User: The target is a Rap1a immunity protein domain-containing protein from Alphaproteobacteria, possibly just one domain.

Target sequence: MKNLIIGTLLLCITIISKPSYSQGNPEDQYRQMGGVVGLTELCFETKELETALFQQVGNVFYTSPEMGRVMFELLYVYFDSYEVAKSKKVIWNGTLQAYNTNIFDCSEENKTVIKSFEQQLIAGLK

Starting nanobody sequence: QVQLVESGGGLVQAGGSLRLSCAASGSLSRVLARGWYRQAPGKQRELVAAIFRKGNLIYADSVKGRFTLSRDNAKNTVYLQMNSLKPEDTAVYYCNVRKDGEYWGQGTQVTVSS

Predicted starting complex, target first:
Amino acid sequence: MKNLIIGTLLLCITIISKPSYSQGNPEDQYRQMGGVVGLTELCFETKELETALFQQVGNVFYTSPEMGRVMFELLYVYFDSYEVAKSKKVIWNGTLQAYNTNIFDCSEENKTVIKSFEQQLIAGLK
Amino acid sequence: QVQLVESGGGLVQAGGSLRLSCAASGSLSRVLARGWYRQAPGKQRELVAAIFRKGNLIYADSVKGRFTLSRDNAKNTVYLQMNSLKPEDTAVYYCNVRKDGEYWGQGTQVTVSS
């Protein structure tokens, strides 16, 4: 898809490869969300993705106690990834199953890329 | 090890208000969430409200707009302000901390009369 290709090109200066999502792997998804929220907070005041996530968290906890326990485990992964992004300025790469080695900064190119990832993740929550 | 003490429960008429407090002692570093659950007679314990590490709040739909969860980190205490109380809010309310496991208080009774 054009957005995927464009995202890869825009990330070359700060990330070795575009972060990928893993289908059917919720830990990778939550790790990516924590990273995106953490990097976004470095450059912006918005909390749009985190707000959307915690609306989903609330829905899960209300409707199913068993799913609430699973959600706690995923939220540990989310918060750990958030802290890594805030402190080390790196984000999880699901294809490599590792954090990238390039340090994120708030260049205009990187700000555009991280906002695009934020919007993709928000759309995936709906 | 975390120990939790609830206070503030009691009997109140419908439309009234109560404020529950939950003081924690022990290590609270790296706590994921603090909150309140409730259990009415013959029902399963259900989440009422929780506050997460970054201050993110969730509420059960049945209490949104009427209940407010807050925390005072200096006192290691969370509060549940319960307004516009209804008879269906009658339950034992339990304070909860999620850290390396779950920690529970002994509960405080809230009874809302019509």

Where does the nanobody sit?

Model: On a mostly helical site, where the target's Phe54, Phe61, Phe72, Leu75, Tyr76 and Phe79 lie alongside acidic Glu41, Glu50 and Asp80. The structures are computer models, and every binding outcome is predicted from them, not measured. Numbering is sequential along each chain, not by an antibody scheme.

User: In the binder, CDR1's Leu32 packs against target Phe72, Leu75, Tyr76 and Phe79, while CDR2's Lys54 forms salt bridges with target Glu41 and Glu50. Would you expect L32W/K54I to help?

Model: No, it should hinder engagement. Trp32 keeps the same partners, but Ile54 cannot form salt bridges, a likely cost, though either swap could contribute.

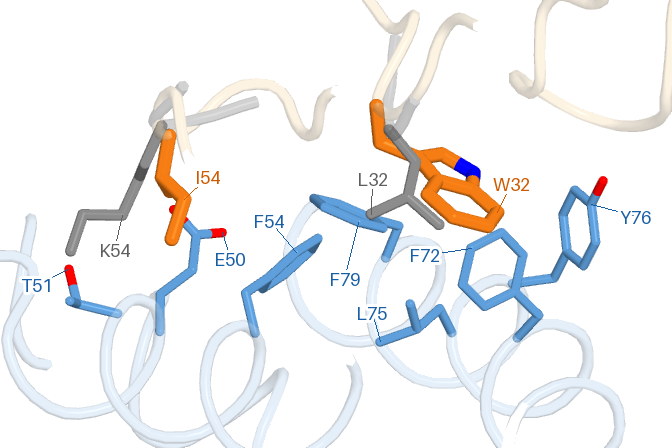
L32W/K54I near target Glu50, Phe54, Phe72 and Phe79, with old side chains gray, new ones orange and target residues blue. The close-ups each come from a single predicted structure, whose polar contacts are dashed; the text follows the consensus of the predictions, so the two can differ.

User: Binder Arg53 rests on target Phe79. Which way does R53N move binding?

Model: Sharply downward, in the prediction. Asn53 makes no steady contact, probably being too short, and binder Leu32 loses target Leu75.

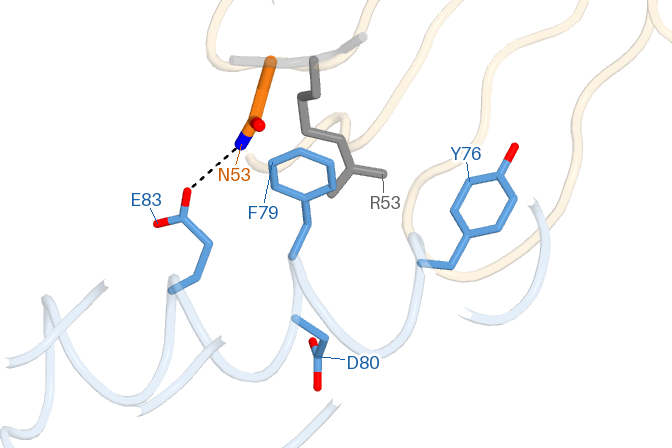
R53N near target Tyr76, Phe79 and Asp80.

User: Binder Ala33 grazes target Phe72, and binder Phe52 nestles among target Phe54, Phe61, Phe72, Leu75 and Phe79. Is A33V/F52W better or worse?

Model: Far worse, with no reliable pose predicted. Both swaps add bulk, so crowding is plausible.

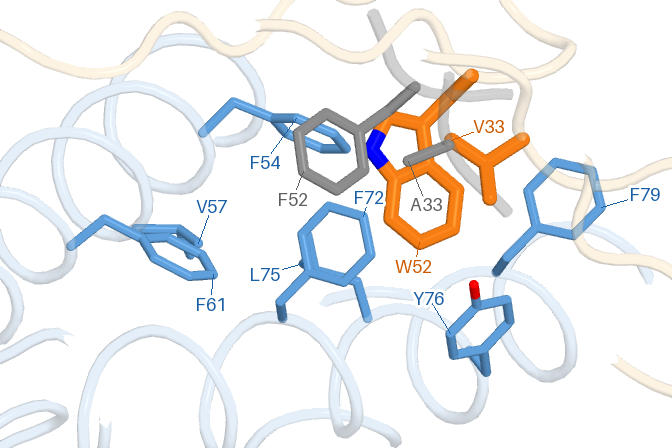
A33V/F52W near target Phe54, Phe72 and Phe79.

User: Binder Arg30 pairs with target Asp80, and binder Asn56 hydrogen-bonds to target Glu50. Is R30I/N56F an improvement?

Model: No, a large predicted step backward, with no convincing placement. Neither hydrophobic replacement can make those polar bonds, but their effects cannot be separated.

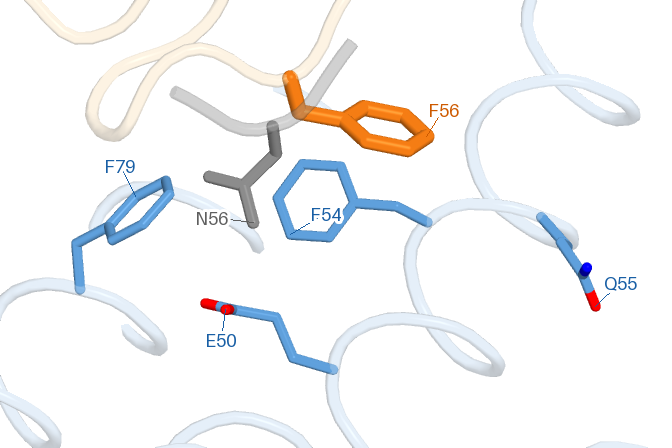
N56F near target Glu50, Phe54 and Gln55.

User: Would F52I help, replacing the binder's ring in that hydrophobic cluster?

Model: No, it should hinder engagement severely, and the pose becomes uncertain. Hydrophobicity alone apparently cannot replace the ring's shape.

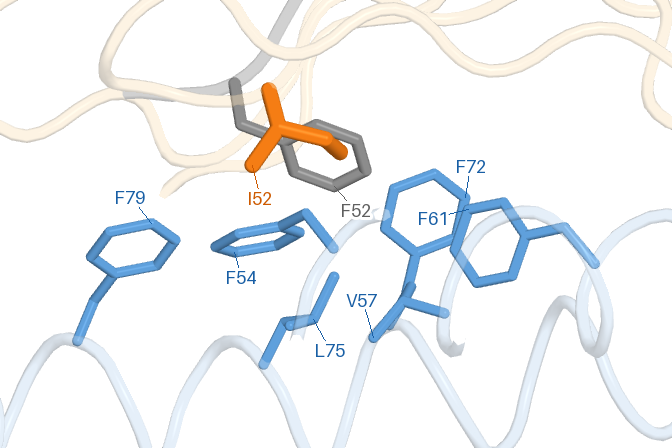
F52I near target Phe54, Phe72, Leu75 and Phe79.

User: Binder Lys54 bridges the two target glutamates, and CDR3's Asp100 skims target Tyr76. Which direction for K54R/D100G?

Model: Upward: predicted binding improves, making this the current lead. Arg54 keeps both salt bridges and adds a hydrogen bond to target Tyr82, despite the like-charged target Lys47 nearby. Gly100 takes over binder Lys99's backbone hydrogen bond to Tyr76. Either swap could be helping.

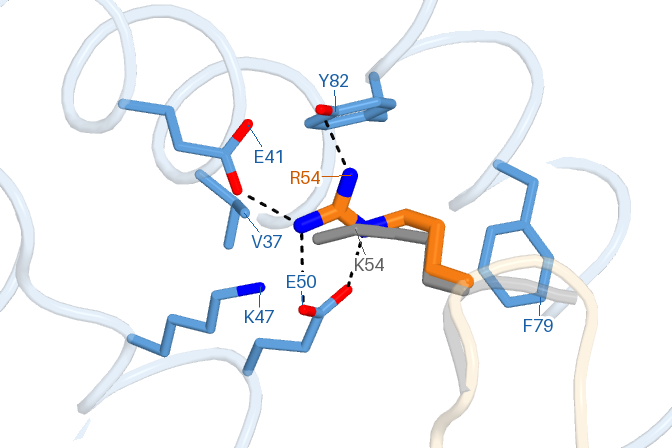
K54R near target Glu41, Lys47, Glu50 and Tyr82.

User: Binder Arg53 now also pairs with target Asp80, while Arg54 holds the target glutamates. Is R53N/R54H better or worse than the current lead?

Model: Far worse, the prediction says, and no dependable pose emerges. Shorter, largely uncharged side chains presumably cannot sustain those salt bridges.

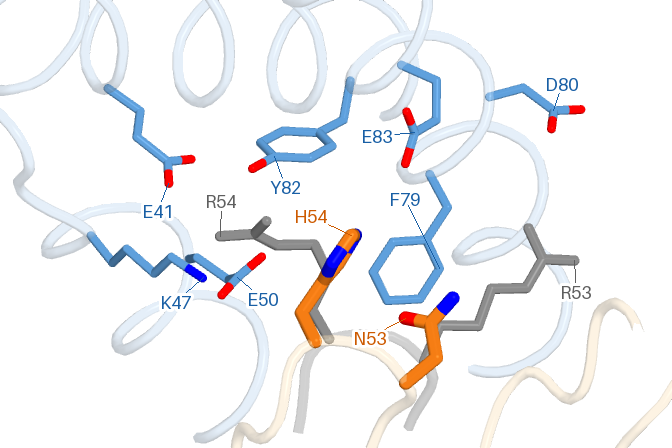
R53N/R54H near target Glu41, Glu50 and Asp80.

User: Binder Leu32 still meets target Phe72, Leu75, Tyr76 and Phe79. Is L32I an improvement?

Model: No, a predicted step backward. Ile32 has the same partners, so contacts don't explain it; branching nearer the backbone may fit less comfortably.

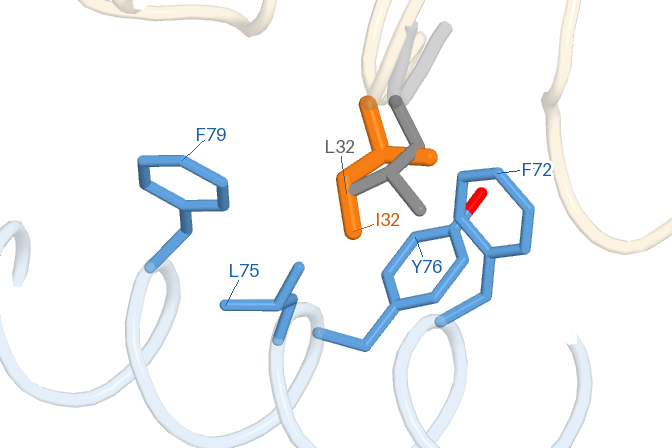
L32I near target Phe72, Leu75, Tyr76 and Phe79.

User: Binder Arg54 bonds to target Glu41, Glu50 and Tyr82. Would R54K help, with Gly100 retained?

Model: No, it should hinder engagement greatly. Lysine keeps the salt bridges but loses the Tyr82 hydrogen bond. This isolates arginine's value, which probably lies in its broad, bond-donating tip.

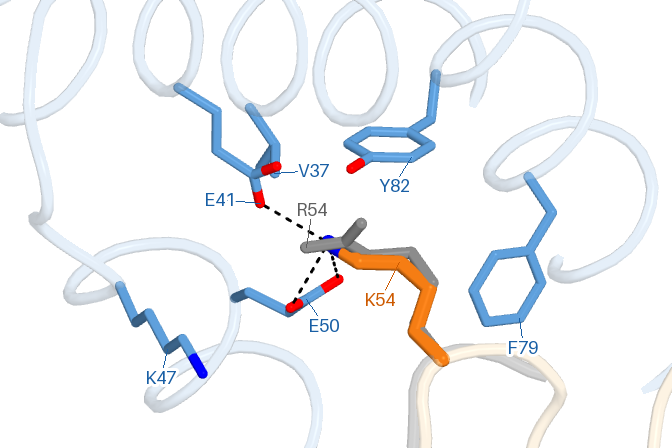
R54K near target Glu41, Glu50 and Tyr82.

User: Which direction for L32F, at the binder leucine with four target partners?

Model: Downward, as modelled. Phe32 reaches only target Tyr76 and Phe79, and binder Arg30 and Gly100 lose their bonds to the target. The rigid ring seems a poorer fit.

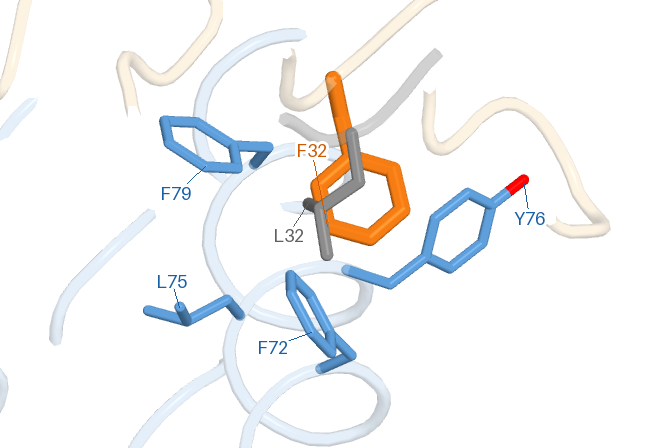
L32F near target Phe72, Leu75, Tyr76 and Phe79.

User: Binder Lys99 now only brushes target Tyr76. Is K99Y better or worse?

Model: Worse, by prediction. Tyr99 adds no real contact, and binder Arg30 loses its salt bridge to target Asp80, perhaps an indirect effect.

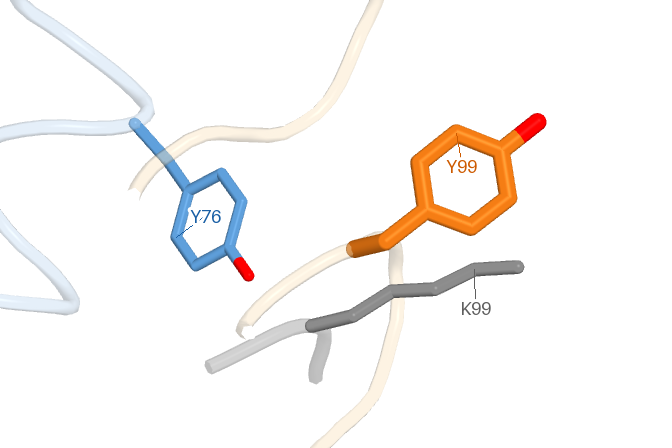
K99Y near target Tyr76.

User: Binder Arg98, in CDR3, lies against target Phe72 and pairs with Glu73. Is R98Y an improvement?

Model: Yes, a predicted improvement, and it joins Arg54 and Gly100 in the current lead. Tyr98 packs against target Phe72, Glu73 and Tyr76 and hydrogen-bonds to Glu73. Binder Arg30 and Arg53 gain contact with Tyr76, and binder Glu102 pairs with target Arg69. The ring likely suits this aromatic surface while its hydroxyl satisfies the acid.

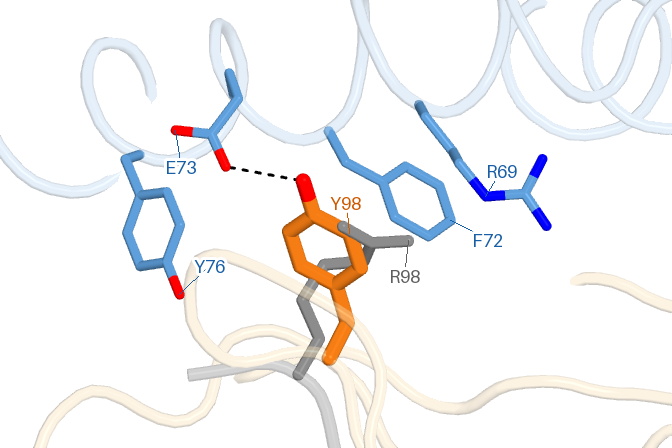
R98Y near target Arg69, Phe72, Glu73 and Tyr76.

User: Binder Phe52 contacts target Phe54, Phe72, Leu75 and Phe79, and Arg54 still holds the target glutamates. Would F52V/R54S help?

Model: No, it should hinder engagement badly. The pose shifts, Val52 loses Phe72 and Leu75, and Ser54 touches only target Tyr82. Both side chains look too short.

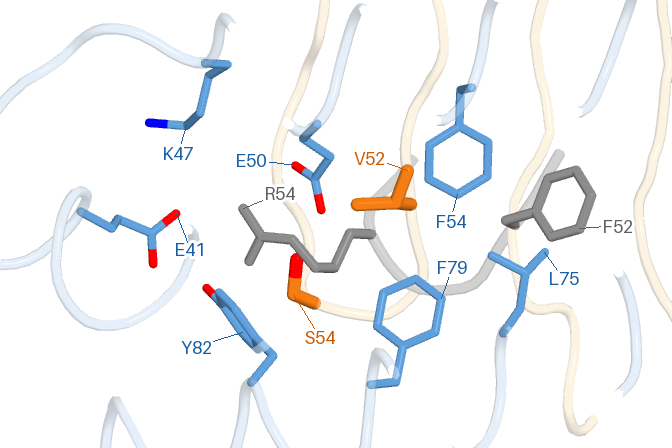
F52V/R54S near target Glu41, Glu50, Phe54 and Phe79.

User: Which direction for F52W alone, among those same four target residues?

Model: Steeply downward, the models suggest. Trp52 gains target Val57 but loses Phe79, and binder Leu47 leaves target Phe61. The larger ring probably disturbs the surrounding fit.

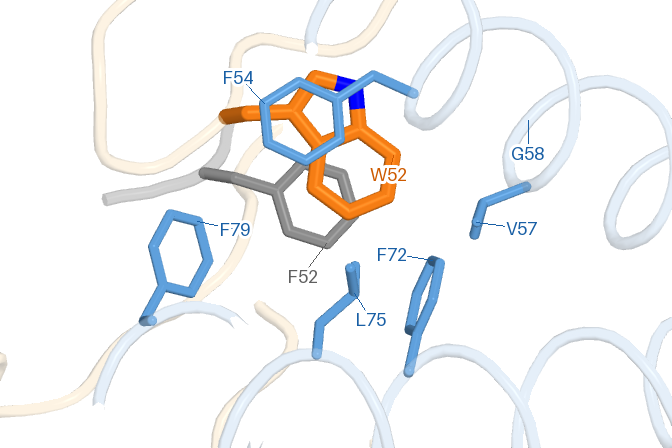
F52W near target Phe54, Val57, Phe72 and Phe79.

User: Binder Lys99 remains at the fringe of target Tyr76. Is K99R better or worse?

Model: Neither; predicted binding looks about equal, so Lys99 stays. Arg99 keeps the charge and has just as little contact.

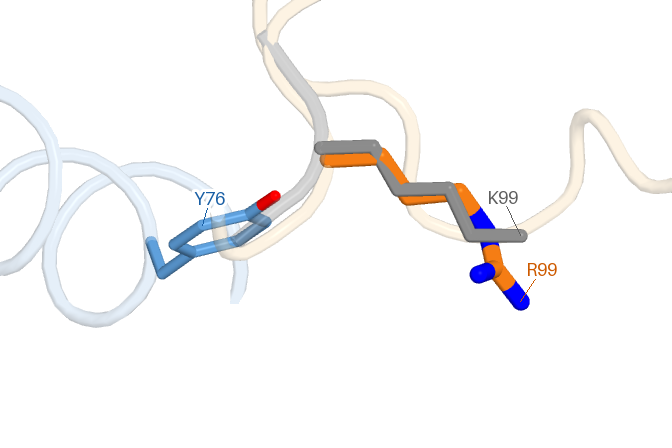
K99R near target Tyr76.

User: Is F52V by itself an improvement on the binder's Phe52 and its four hydrophobic partners?

Model: No, a major step backward in predicted binding. Val52 retains only target Phe54 and Phe79, likely underfilling the space even with binder Arg54 intact.

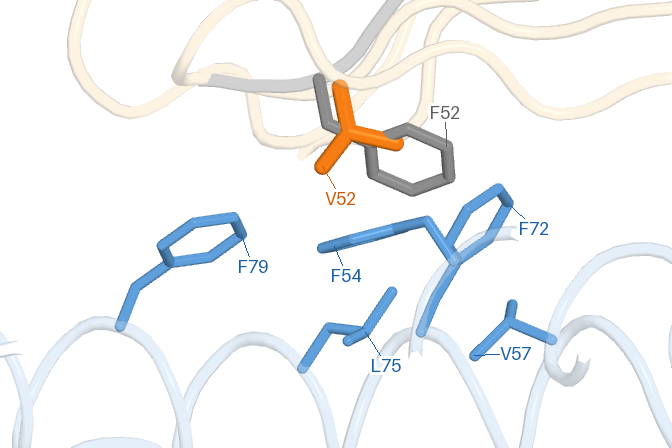
F52V near target Phe54, Phe72, Leu75 and Phe79.

User: Binder Asn56 hydrogen-bonds to target Glu50 and touches target Phe54. Would N56V help?

Model: No, it should hinder engagement. Val56 sits against target Glu50, Thr51 and Phe54 without the hydrogen bond. The pose shifts and binder Phe52 loses target Phe79, suggesting that the bond helps position CDR2.

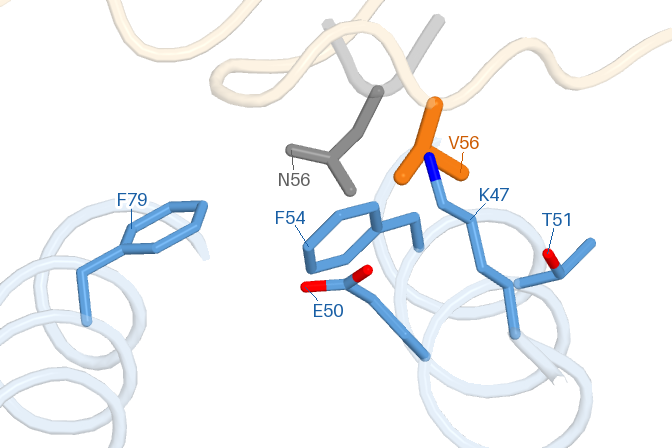
N56V near target Glu50, Thr51 and Phe54.

User: Binder Tyr98 hydrogen-bonds to target Glu73, and Gly100's backbone to target Tyr76. Which direction for Y98L/G100A?

Model: Far downward, with no trustworthy pose predicted. Leucine lacks the ring and hydroxyl, and alanine may restrict the loop; either could be responsible.

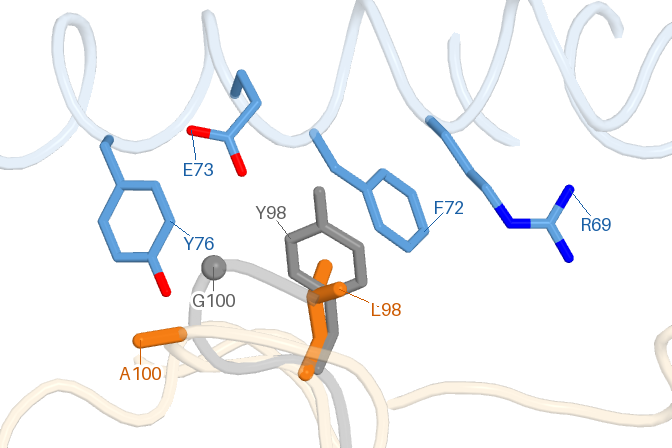
Y98L/G100A near target Phe72, Glu73 and Tyr76.

User: Binder Arg54 engages the target glutamates, and Tyr98 covers target Phe72, Glu73 and Tyr76. Is R54G/Y98R better or worse?

Model: Much worse, as predicted. The pose shifts, Gly54 merely skims target Lys47, and Arg98 has no lasting contact. Two anchors go together, which probably explains the drop.

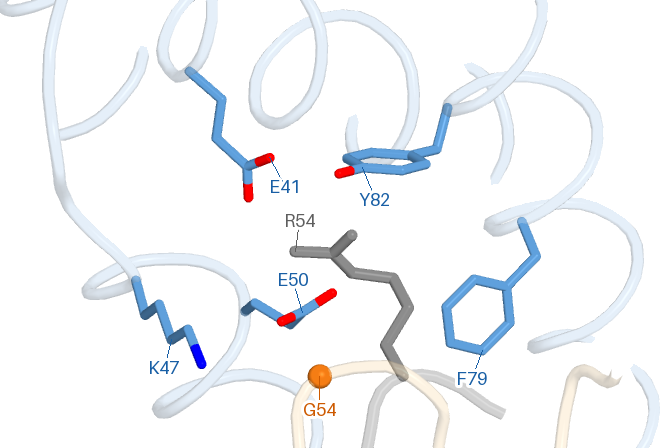
R54G near target Glu41, Lys47, Glu50 and Tyr82.

User: Which design comes out best overall?

Model: The K54R/R98Y/D100G mutant, predicted to bind far better than the start, with a confidently modelled interface.

Its sequence: QVQLVESGGGLVQAGGSLRLSCAASGSLSRVLARGWYRQAPGKQRELVAAIFRRGNLIYADSVKGRFTLSRDNAKNTVYLQMNSLKPEDTAVYYCNVYKGGEYWGQGTQVTVSS

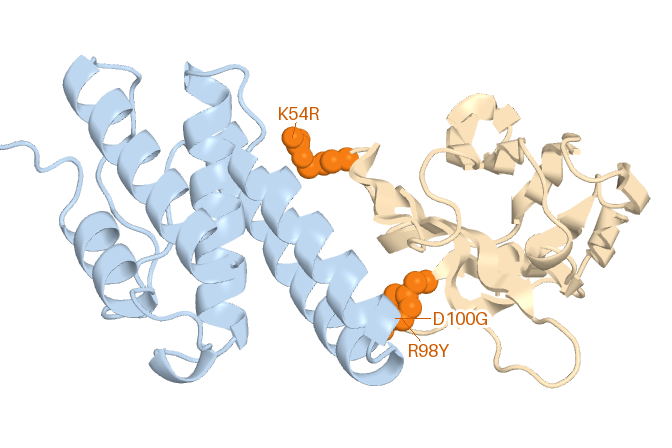
The final complex, target pale blue and binder pale orange, with side chains changed from the start as orange spheres.

User: What does this target want from a binder?

Model: The predictions favor closely fitted hydrophobic side chains surrounded by specific polar bonds. Binder Phe52 and Leu32 cover the target's Phe72, Leu75 and Phe79, and Tyr98 extends that packing while bonding to target Glu73. The target's acids favor binder Arg54 at Glu41 and Glu50, Asn56 at Glu50, and a long side chain like Arg53 by Phe79 and Asp80. Binder Arg30 and Gly100 also make bonds in the model, though their individual worth is untested.

The predictions argue against resizing or reshaping binder positions 32 and 52, shortening 53 or 54, making 56 hydrophobic, or putting tyrosine at 99, where lysine and arginine fare alike.